# Side-chain substitutions in a minibinder against a Bacillales thioesterase

The target was a thioesterase from Bacillales.

Target sequence: MFDLDVLSYFRFVSPARVRFAETDANGHMNHVSVVIYMEQARCDYLSALDLFSMEQMARAGKTFVLARQAIDYKSQAYFNDTVDTYARVSRYGRSSLDIDYVLINRQSRSVIATATSTLVYFDTHTQKSTPLPDDLRERVEQLDASYPPISL

Starting minibinder: GYLTKEELLEFLDELEEELEENPEEEGVEEAIELVREAKEYVREYYDDDDLVRPPVGAIRSGNSVRPFILLVNR

This is the structural model for those sequences.
Amino acid sequence: MFDLDVLSYFRFVSPARVRFAETDANGHMNHVSVVIYMEQARCDYLSALDLFSMEQMARAGKTFVLARQAIDYKSQAYFNDTVDTYARVSRYGRSSLDIDYVLINRQSRSVIATATSTLVYFDTHTQKSTPLPDDLRERVEQLDASYPPISL
Amino acid sequence: GYLTKEELLEFLDELEEELEENPEEEGVEEAIELVREAKEYVREYYDDDDLVRPPVGAIRSGNSVRPFILLVNR
């Protein structure tokens, strides 16, 4: 079972509400919704880092692309539940990074899913991977620190 | 601080050894398998110069073992 003390290492959160269209005949949220909520959280996180916008793309000519994802489904969610997706960069490679995720039902405090994505930084002109920005680790630390500690 | 690939693998080795000390506890056999899967993933996909933030749940308290790195194999 996932230990909620682990959430103390996370700061960034992106909430979503389970829509009726996202539920199946058993009343459960579709597993695809986890991917959708992860994507939204990832986009919000990268946007806050100034790494996901039309302006950033035009200025830098570089973008992150998703290379790999792994998801563990832990519990069910239902129509109108609020899902808080917590995200944290966990690994920095030369041209890639990993983001870890924990999806929490806000009301029940249950863990819906845990996951990891690997993103590769690409130069759109060369169509090749390119080194992460030199200041990325500092920017991530500053962004995470701007969020209050998570209260369980 | 950050961990290197080697330091991360050493951490996972230590975690596996600690889990093996109490193999009959609930969830420990599954945790051992997850740690072994995480080690295999790290060996195959991490580079020697990667920088890893300390794994969440890396410090075991009681029987709860939740190294977040284990999710990479999923």

All structures and outcomes here were computed predictions rather than measurements.

## Step 1: tyrosine 46 to methionine, aspartate 50 to glutamate, leucine 71 to isoleucine

The binder's Tyr46 and Asp50 lay against target Arg91, with Asp50 forming a salt bridge, while its Leu71 grazed target Thr116. In this variant, the predicted interaction was greatly weakened, and no reliable binding pose emerged. Glutamate kept the charge, so its extra length or the missing ring may have mattered, though isoleucine could also have been responsible.

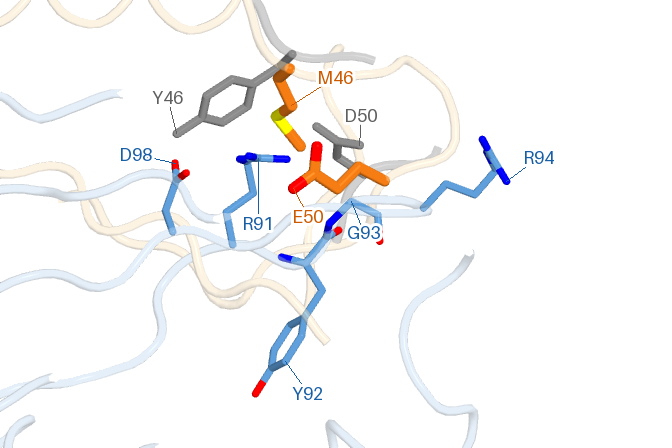
Aspartate 50 to glutamate and tyrosine 46 to methionine, overlaid on the earlier pose near target Arg91, with old side chains gray, new ones orange and target residues blue. In every panel, a dashed line is a polar contact in that particular model; a bond that most other predictions lack is treated as absent in the text.

## Step 2: tyrosine 2 to tryptophan, leucine 51 to methionine, valine 72 to leucine

Binder Tyr2 touched target Tyr92 and Arg137 and hydrogen-bonded to Glu141. Binder Leu51 paired backbones with target Tyr92 and touched Arg137, while binder Val72 had no lasting contact. Honestly, this mutant looked like an improvement in predicted binding, and it became the best design so far.

The new Trp2 kept the same partners. Met51 kept the backbone bond but leaned on target Tyr92, perhaps a better fit for its flexible chain, and Leu72 stayed uninvolved. No substitution could be credited alone.

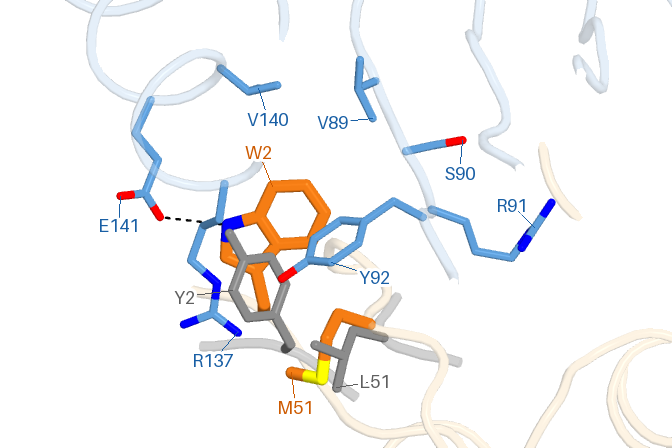
Tyrosine 2 to tryptophan and leucine 51 to methionine, near target Tyr92, Arg137 and Glu141.

## Step 3: alanine 58 to glycine, leucine 70 to glutamine, asparagine 73 to proline

Leu70, in the binder's third helix, rested on target Phe10 and Asp100. The binder's loop residues Ala58 and Asn73 made little or no contact. Think of this trio as an upgrade to predicted binding; all three were carried forward.

The pose shifted, bringing binder Gln70 against target Phe2 and binder Pro55 against target Val6 and Tyr9. Glycine loosens a backbone and proline restricts it, so the gain may have come from how the whole segment settled.

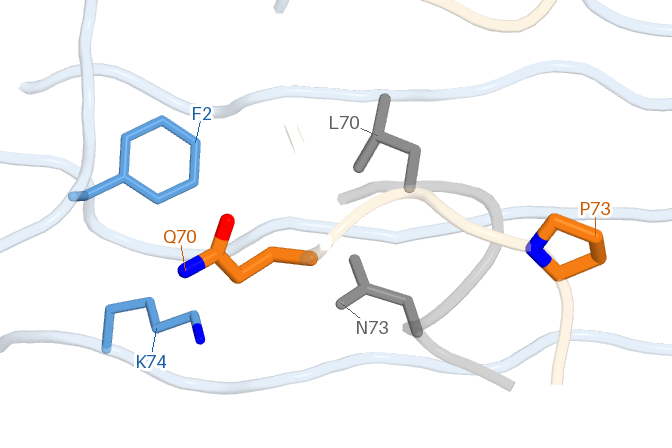
Leucine 70 to glutamine and asparagine 73 to proline near target Phe2 and Lys74, with the old binder overlaid on the new pose.

## Step 4: tryptophan 2 to phenylalanine, methionine 51 to phenylalanine, arginine 53 to proline, glycine 57 to leucine

On the binder's strand, Arg53 paired backbones with target Ser90 and formed a salt bridge to Asp144. Binder Trp2 and Met51 met target Tyr92, and binder Gly57 brushed target Tyr9. On this prediction, the substitutions would make binding far weaker.

No dependable complex formed. Proline has neither a backbone amide hydrogen nor a charge, making it a plausible culprit.

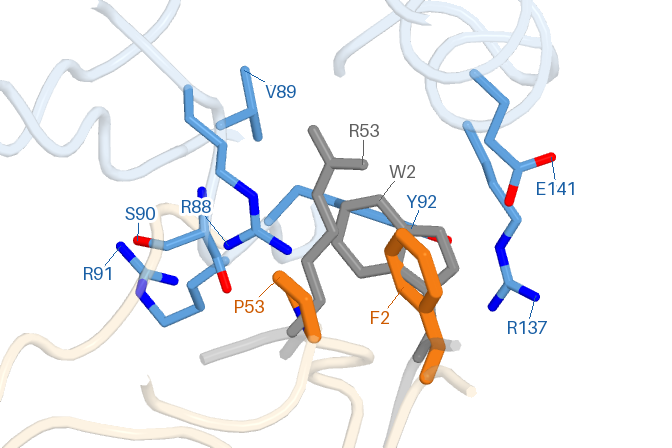
Tryptophan 2 to phenylalanine and arginine 53 to proline, overlaid on the earlier pose near target Ser90 and Tyr92.

## Step 5: tryptophan 2 to tyrosine, glutamate 6 to alanine, glutamate 26 to proline

Binder Trp2 contacted target Tyr92, Arg137 and Glu141, while neither binder glutamate had a steady partner. For this variant, we'd expect binding on par with the best design so far, which stayed in place.

Tyrosine retained the packing and the hydrogen bond to target Glu141, suggesting that either hydrogen-bonding aromatic could serve here.

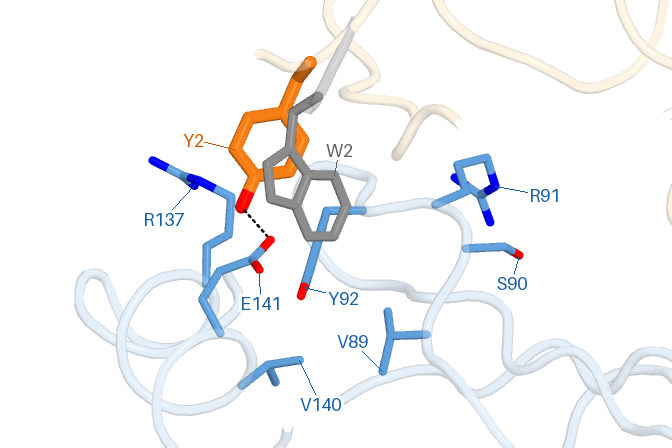
Tryptophan 2 to tyrosine, near target Tyr92, Arg137 and Glu141.

## Step 6: valine 52 to phenylalanine, arginine 53 to glycine, leucine 71 to methionine

Binder Val52 skimmed target Ser90 and Arg91, its neighbor Arg53 reached target Val89 and Asp144, and binder Leu71 touched target Phe10 and Thr114. For this binder, the combination greatly hindered predicted binding.

Gly53 kept the backbone bond to target Ser90 but lost arginine's other interactions. That loss probably outweighed the new packing of Phe52 on target Arg91 and Met71 on target Phe2, Asp100 and Val102.

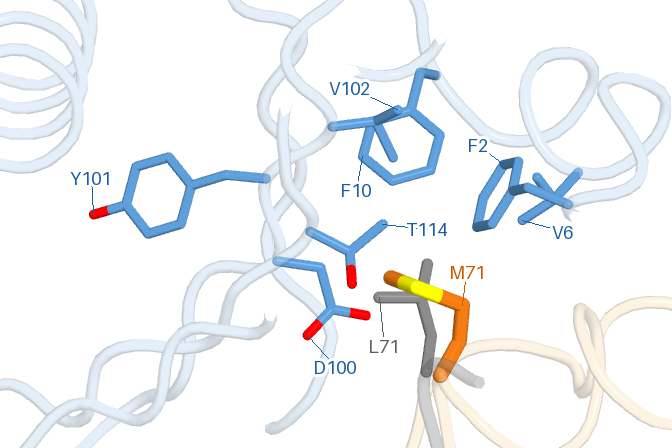
Leucine 71 to methionine, near target Phe2, Phe10, Val102 and Thr114.

## Step 7: tyrosine 46 to glutamine, arginine 53 to tyrosine, proline 54 to glycine

Binder Tyr46 leaned on target Arg91, binder Arg53 paired with target Asp144, and the adjoining Pro54 made only glancing contact. In this variant, the modelled interaction was severely weakened, leaving no trustworthy pose. Tyrosine cannot replace arginine's salt bridge, which may have been part of the cost.

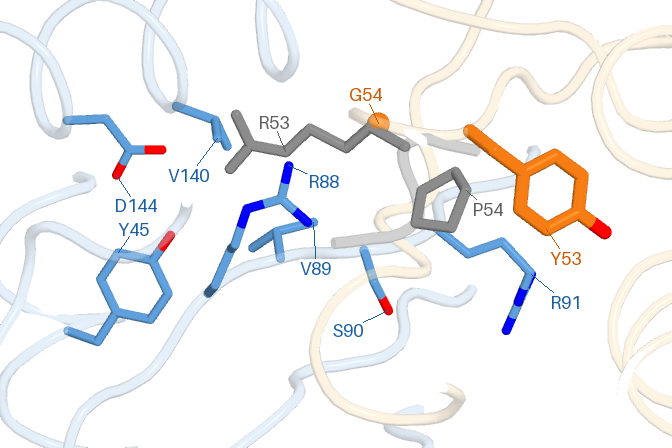
Arginine 53 to tyrosine and proline 54 to glycine, overlaid on the earlier pose near target Ser90 and Asp144.

## Step 8: tyrosine 41 to isoleucine, methionine 51 to glutamine, proline 54 to glutamine

Tyr41, in the binder's second helix, lay against target Arg68. Binder Met51 touched target Tyr92, and binder Pro54 grazed target Arg88 and Ser90. Honestly, this mutant looked like a long step backward in predicted binding.

The binder could not be placed reliably. Aromatic rings pack well against arginine's flat end, so losing Tyr41 was one possible cause.

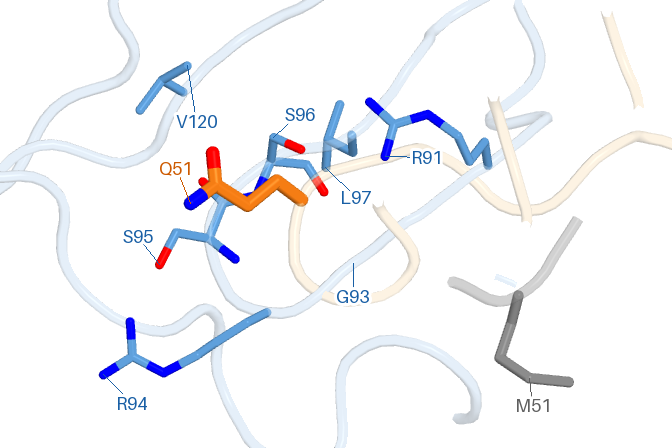
Methionine 51 to glutamine, overlaid on the earlier pose near target Arg91, Gly93 and Arg94.

## Step 9: proline 54 to glutamate, proline 55 to leucine, glycine 57 to isoleucine

In this binder loop, Pro55 sat on target Val6 and Tyr9, while the other two residues hardly reached the surface. Think of these substitutions as a major downgrade to predicted binding.

No convincing pose remained. Replacing two prolines and a glycine may have changed the loop's preferred shape.

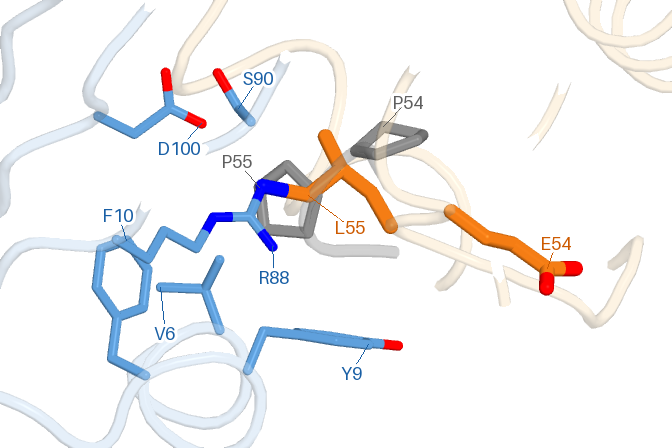
Proline 55 to leucine and proline 54 to glutamate, near target Val6, Tyr9 and Arg88.

## Step 10: tryptophan 2 to phenylalanine, methionine 51 to phenylalanine, glutamine 70 to alanine

Binder Trp2 hydrogen-bonded to target Glu141, while binder Met51 and Gln70 touched target Tyr92 and Phe2, respectively. On this prediction, the changes would make binding much weaker.

The binder's new Phe2 packed more widely, reaching target Val89 and Val140, but could not hydrogen-bond to Glu141. Phe51 kept methionine's contacts, and Ala70 scarcely reached target Phe2. Contacts with target Arg68 and Asp72 also disappeared, and the extra packing apparently could not compensate.

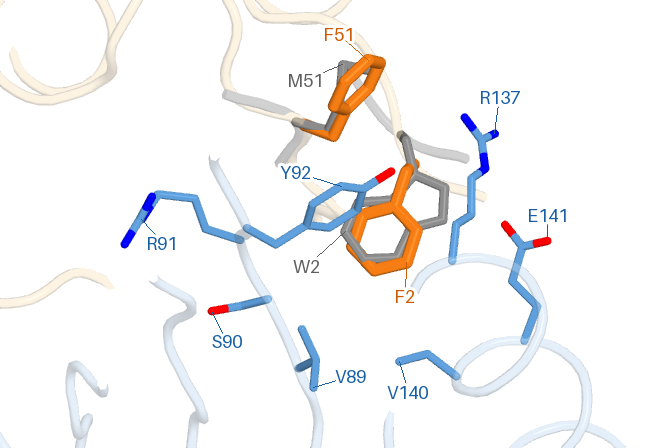
Tryptophan 2 and methionine 51 to phenylalanine, near target Tyr92, Val140 and Glu141.

## Step 11: tyrosine 45 to leucine, aspartate 50 to glycine, leucine 71 to phenylalanine, arginine 74 to asparagine

Binder Asp50 and Arg74 formed salt bridges with target Arg91 and Asp72, respectively. Binder Leu71 touched target Phe10 and Thr114, while binder Tyr45 had no steady partner. For this variant, we'd expect binding far weaker than that of the best design so far.

Its placement was uncertain, plausibly because both charge pairs were removed together.

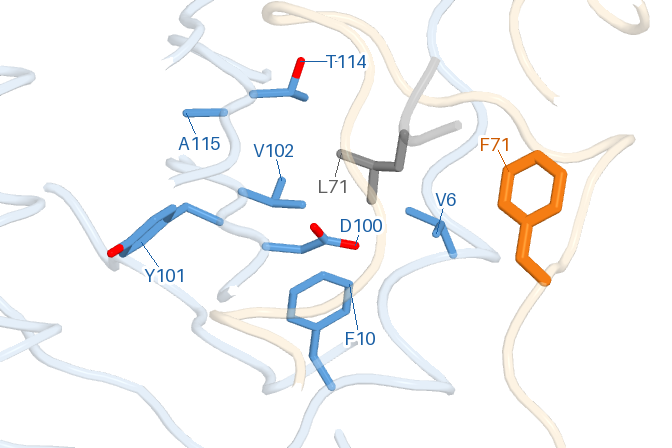
Leucine 71 to phenylalanine, overlaid on the earlier pose near target Phe10 and Thr114.

## Step 12: tryptophan 2 to tyrosine, glutamate 21 to alanine, proline 54 to methionine, asparagine 63 to lysine

Of these binder residues, only Trp2 was firmly engaged, with target Tyr92, Arg137 and Glu141. Pro54 brushed target Arg88 and Ser90. For this binder, the four substitutions helped predicted binding, and all were carried forward.

Tyr2 kept tryptophan's partners, and the other new residues made little or no contact. Elsewhere, binder Arg53 gained a salt bridge to target Glu141, and binder Pro67 gained packing on target Asp5 and Tyr9. The benefit may therefore have been indirect, although that salt bridge had also appeared in step 5 without a gain.

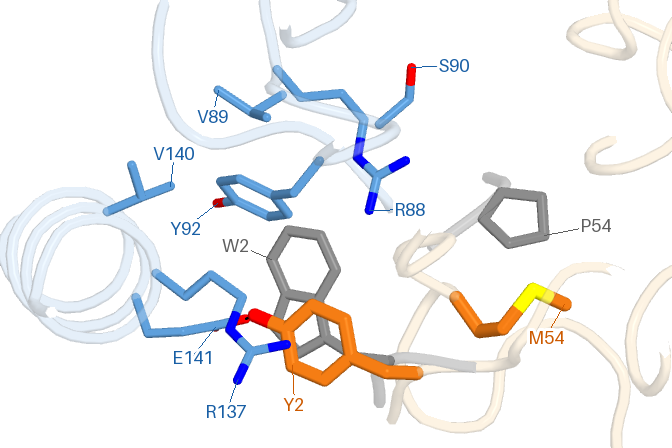
Tryptophan 2 to tyrosine and proline 54 to methionine, near target Arg88, Tyr92 and Glu141.

## Step 13: tyrosine 41 to tryptophan, proline 55 to glutamate, leucine 71 to alanine

Binder Tyr41 touched and hydrogen-bonded to target Arg68. Binder Pro55 met target Tyr9, and binder Leu71 covered target Val6, Tyr9 and Phe10. In this variant, the computed interaction was sharply weakened.

Trp41 kept the packing without the hydrogen bond, and Ala71 lost contact, probably being too short for that hydrophobic patch. Glu55 added a backbone hydrogen bond to target Tyr9, apparently too little compensation.

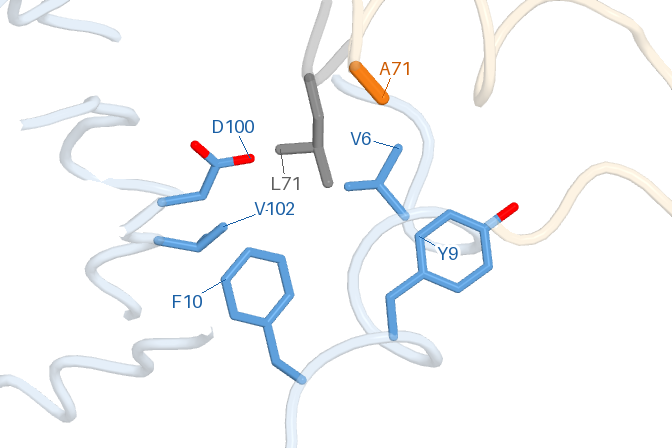
Leucine 71 to alanine, near target Val6, Tyr9 and Phe10.

## Step 14: tyrosine 2 to lysine, tyrosine 46 to phenylalanine, valine 52 to asparagine, leucine 71 to isoleucine

Binder Tyr2 lay against target Tyr92 and Arg137. Binder Tyr46 and, faintly, Val52 touched target Arg91, while binder Leu71 occupied the hydrophobic patch. Honestly, this mutant looked like a big step backward for predicted binding.

No credible pose was found. Lysine would put a positive charge near target Arg137, and isoleucine favors helices less than leucine does, so either might have contributed.

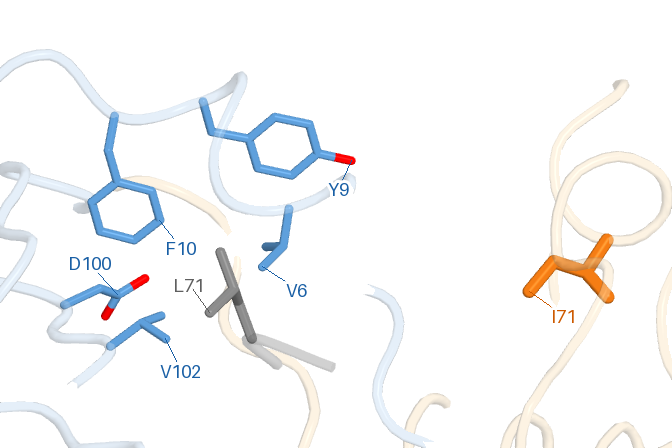
Leucine 71 to isoleucine, overlaid on the earlier pose near target Val6, Tyr9 and Phe10.

## Step 15: glutamate 26 to proline, alanine 31 to aspartate, isoleucine 69 to leucine

These binder residues, in a loop and the second and third helices, had no lasting target contacts. Think of the set as neutral for predicted binding; it was not kept. The replacements also stayed off the target, which probably explained the indifference.

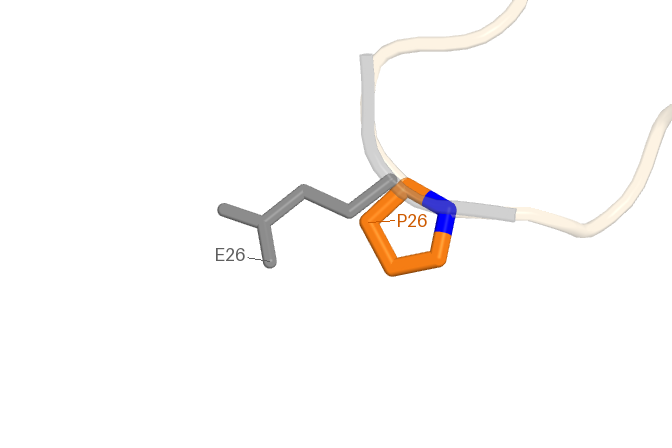
Glutamate 26 to proline, with no target residue close enough to draw.

## Step 16: phenylalanine 11 to valine, glutamate 26 to proline, alanine 31 to aspartate

Phe11, in the binder's first helix, made no steady target contact, and neither did its Glu26 or Ala31. On this prediction, the substitutions would make binding weaker.

The new residues remained uninvolved, yet binder Pro67 lost its packing on target Tyr9, and binder Phe68 lost its hydrogen bond there. Because the other two substitutions were tolerated in step 15, valine was the likely cause, perhaps by loosening the binder's own fold.

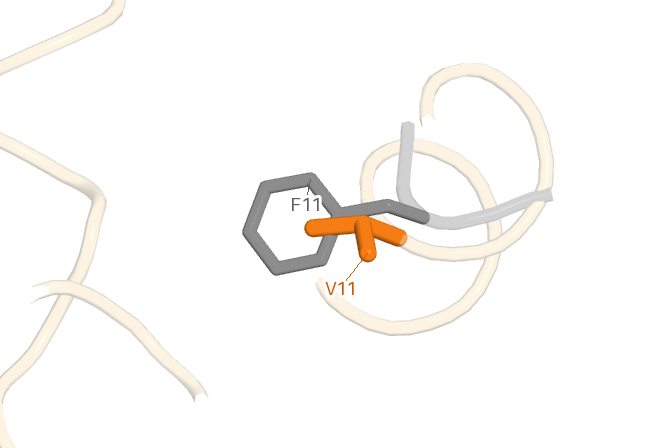
Phenylalanine 11 to valine, with no target residue close enough to draw.

## Step 17: tyrosine 41 to lysine, proline 67 to leucine, phenylalanine 68 to leucine, leucine 71 to phenylalanine

Binder Tyr41 held target Arg68, while binder Pro67, Phe68 and Leu71 clustered around target Tyr9. For this variant, we'd expect much weaker binding than for the best design so far.

The pose moved. Lys41 and Leu68 lost contact, Leu67 met target Val111, and Phe71 reached target Val102 and Thr114. Binder Tyr2 and Arg53 both lost their bonds to target Glu141, suggesting that the new placement came at the expense of distant anchors.

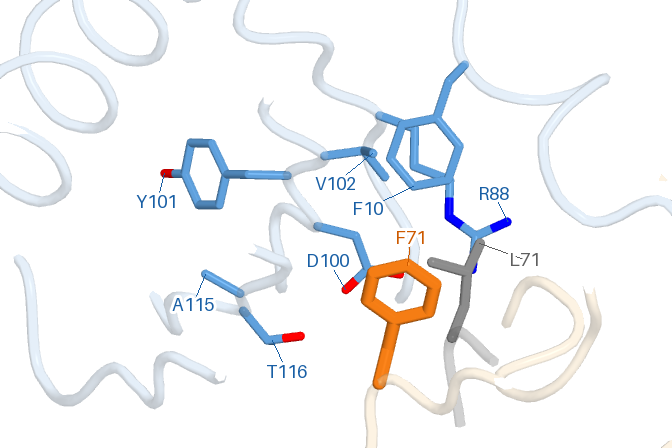
Leucine 71 to phenylalanine, near target Phe10, Asp100, Val102 and Thr116.

## Step 18: tyrosine 41 to valine, proline 55 to tryptophan, phenylalanine 68 to arginine

Binder Tyr41 engaged target Arg68, and binder Pro55 and Phe68 both rested on target Tyr9. For this binder, the substitutions severely hindered predicted binding.

With no reliable pose, contacts could not explain the result. Added bulk and charge around target Tyr9, or the missing ring beside Arg68, were reasonable suspects.

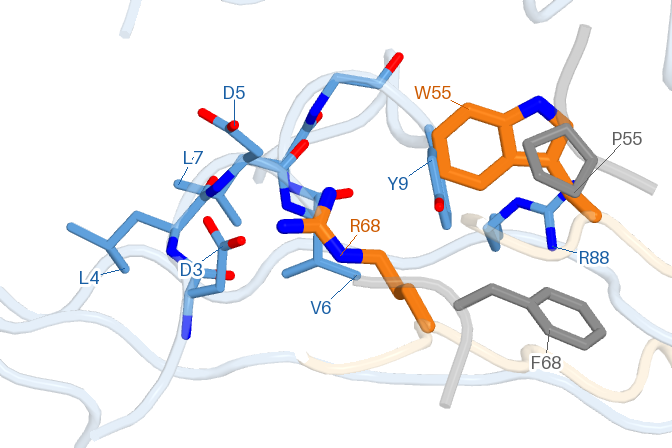
Proline 55 to tryptophan and phenylalanine 68 to arginine, overlaid on the earlier pose near target Val6 and Tyr9.

## The final design

The best design overall came from step 12, and its predicted binding was far better than the starting design's. It carried Ala21, Met51, Met54, Gly58, Lys63, Gln70, Leu72 and Pro73, with position 2 back at tyrosine.

Final sequence: GYLTKEELLEFLDELEEELEANPEEEGVEEAIELVREAKEYVREYYDDDDMVRMPVGGIRSGKSVRPFIQLLPR

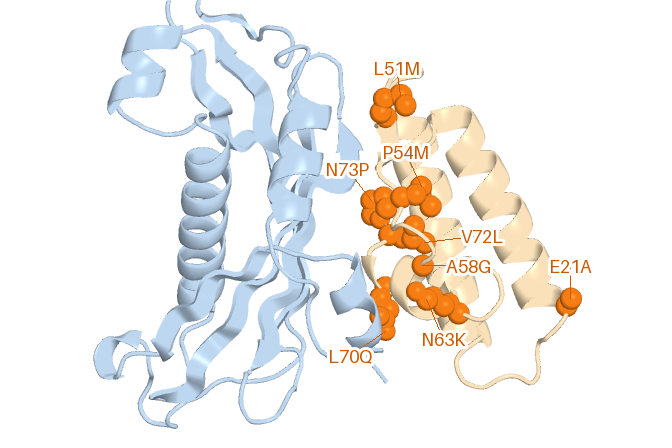
The final complex, with the target pale blue, the binder pale orange and side chains that differ from the start as orange spheres.

## What this target wants from a binder

The predictions favored a short binder strand whose positions 51 and 53 paired backbones with target Tyr92 and Ser90. Methionine suited position 51, and arginine at 53 added salt bridges to target Glu141 and Asp144. At binder position 2, they favored tyrosine or tryptophan, able to pack against target Tyr92 and Arg137 while donating a hydrogen bond to Glu141. Binder Tyr41 and Tyr46 supplied rings for target Arg68 and Arg91, and binder Asp50 and Arg74 supplied opposite charges for target Arg91 and Asp72.

Around the target's Val6, Tyr9 and Phe10, the predictions favored nonpolar packing from binder Pro55, Pro67, Phe68 and Leu71. Nearby, binder Gln70 touched target Phe2 and hydrogen-bonded to the backbone of Asp3.

Every variant that replaced binder Tyr41, Tyr46, Asp50, Arg53, Pro55, Phe68 or Leu71 fared far worse, although none of those substitutions was tested alone. The predictions thus argued against removing salt bridges, trading hydrogen bonds for extra packing, or shrinking a residue such as binder Phe11, which may support the interface without touching the target.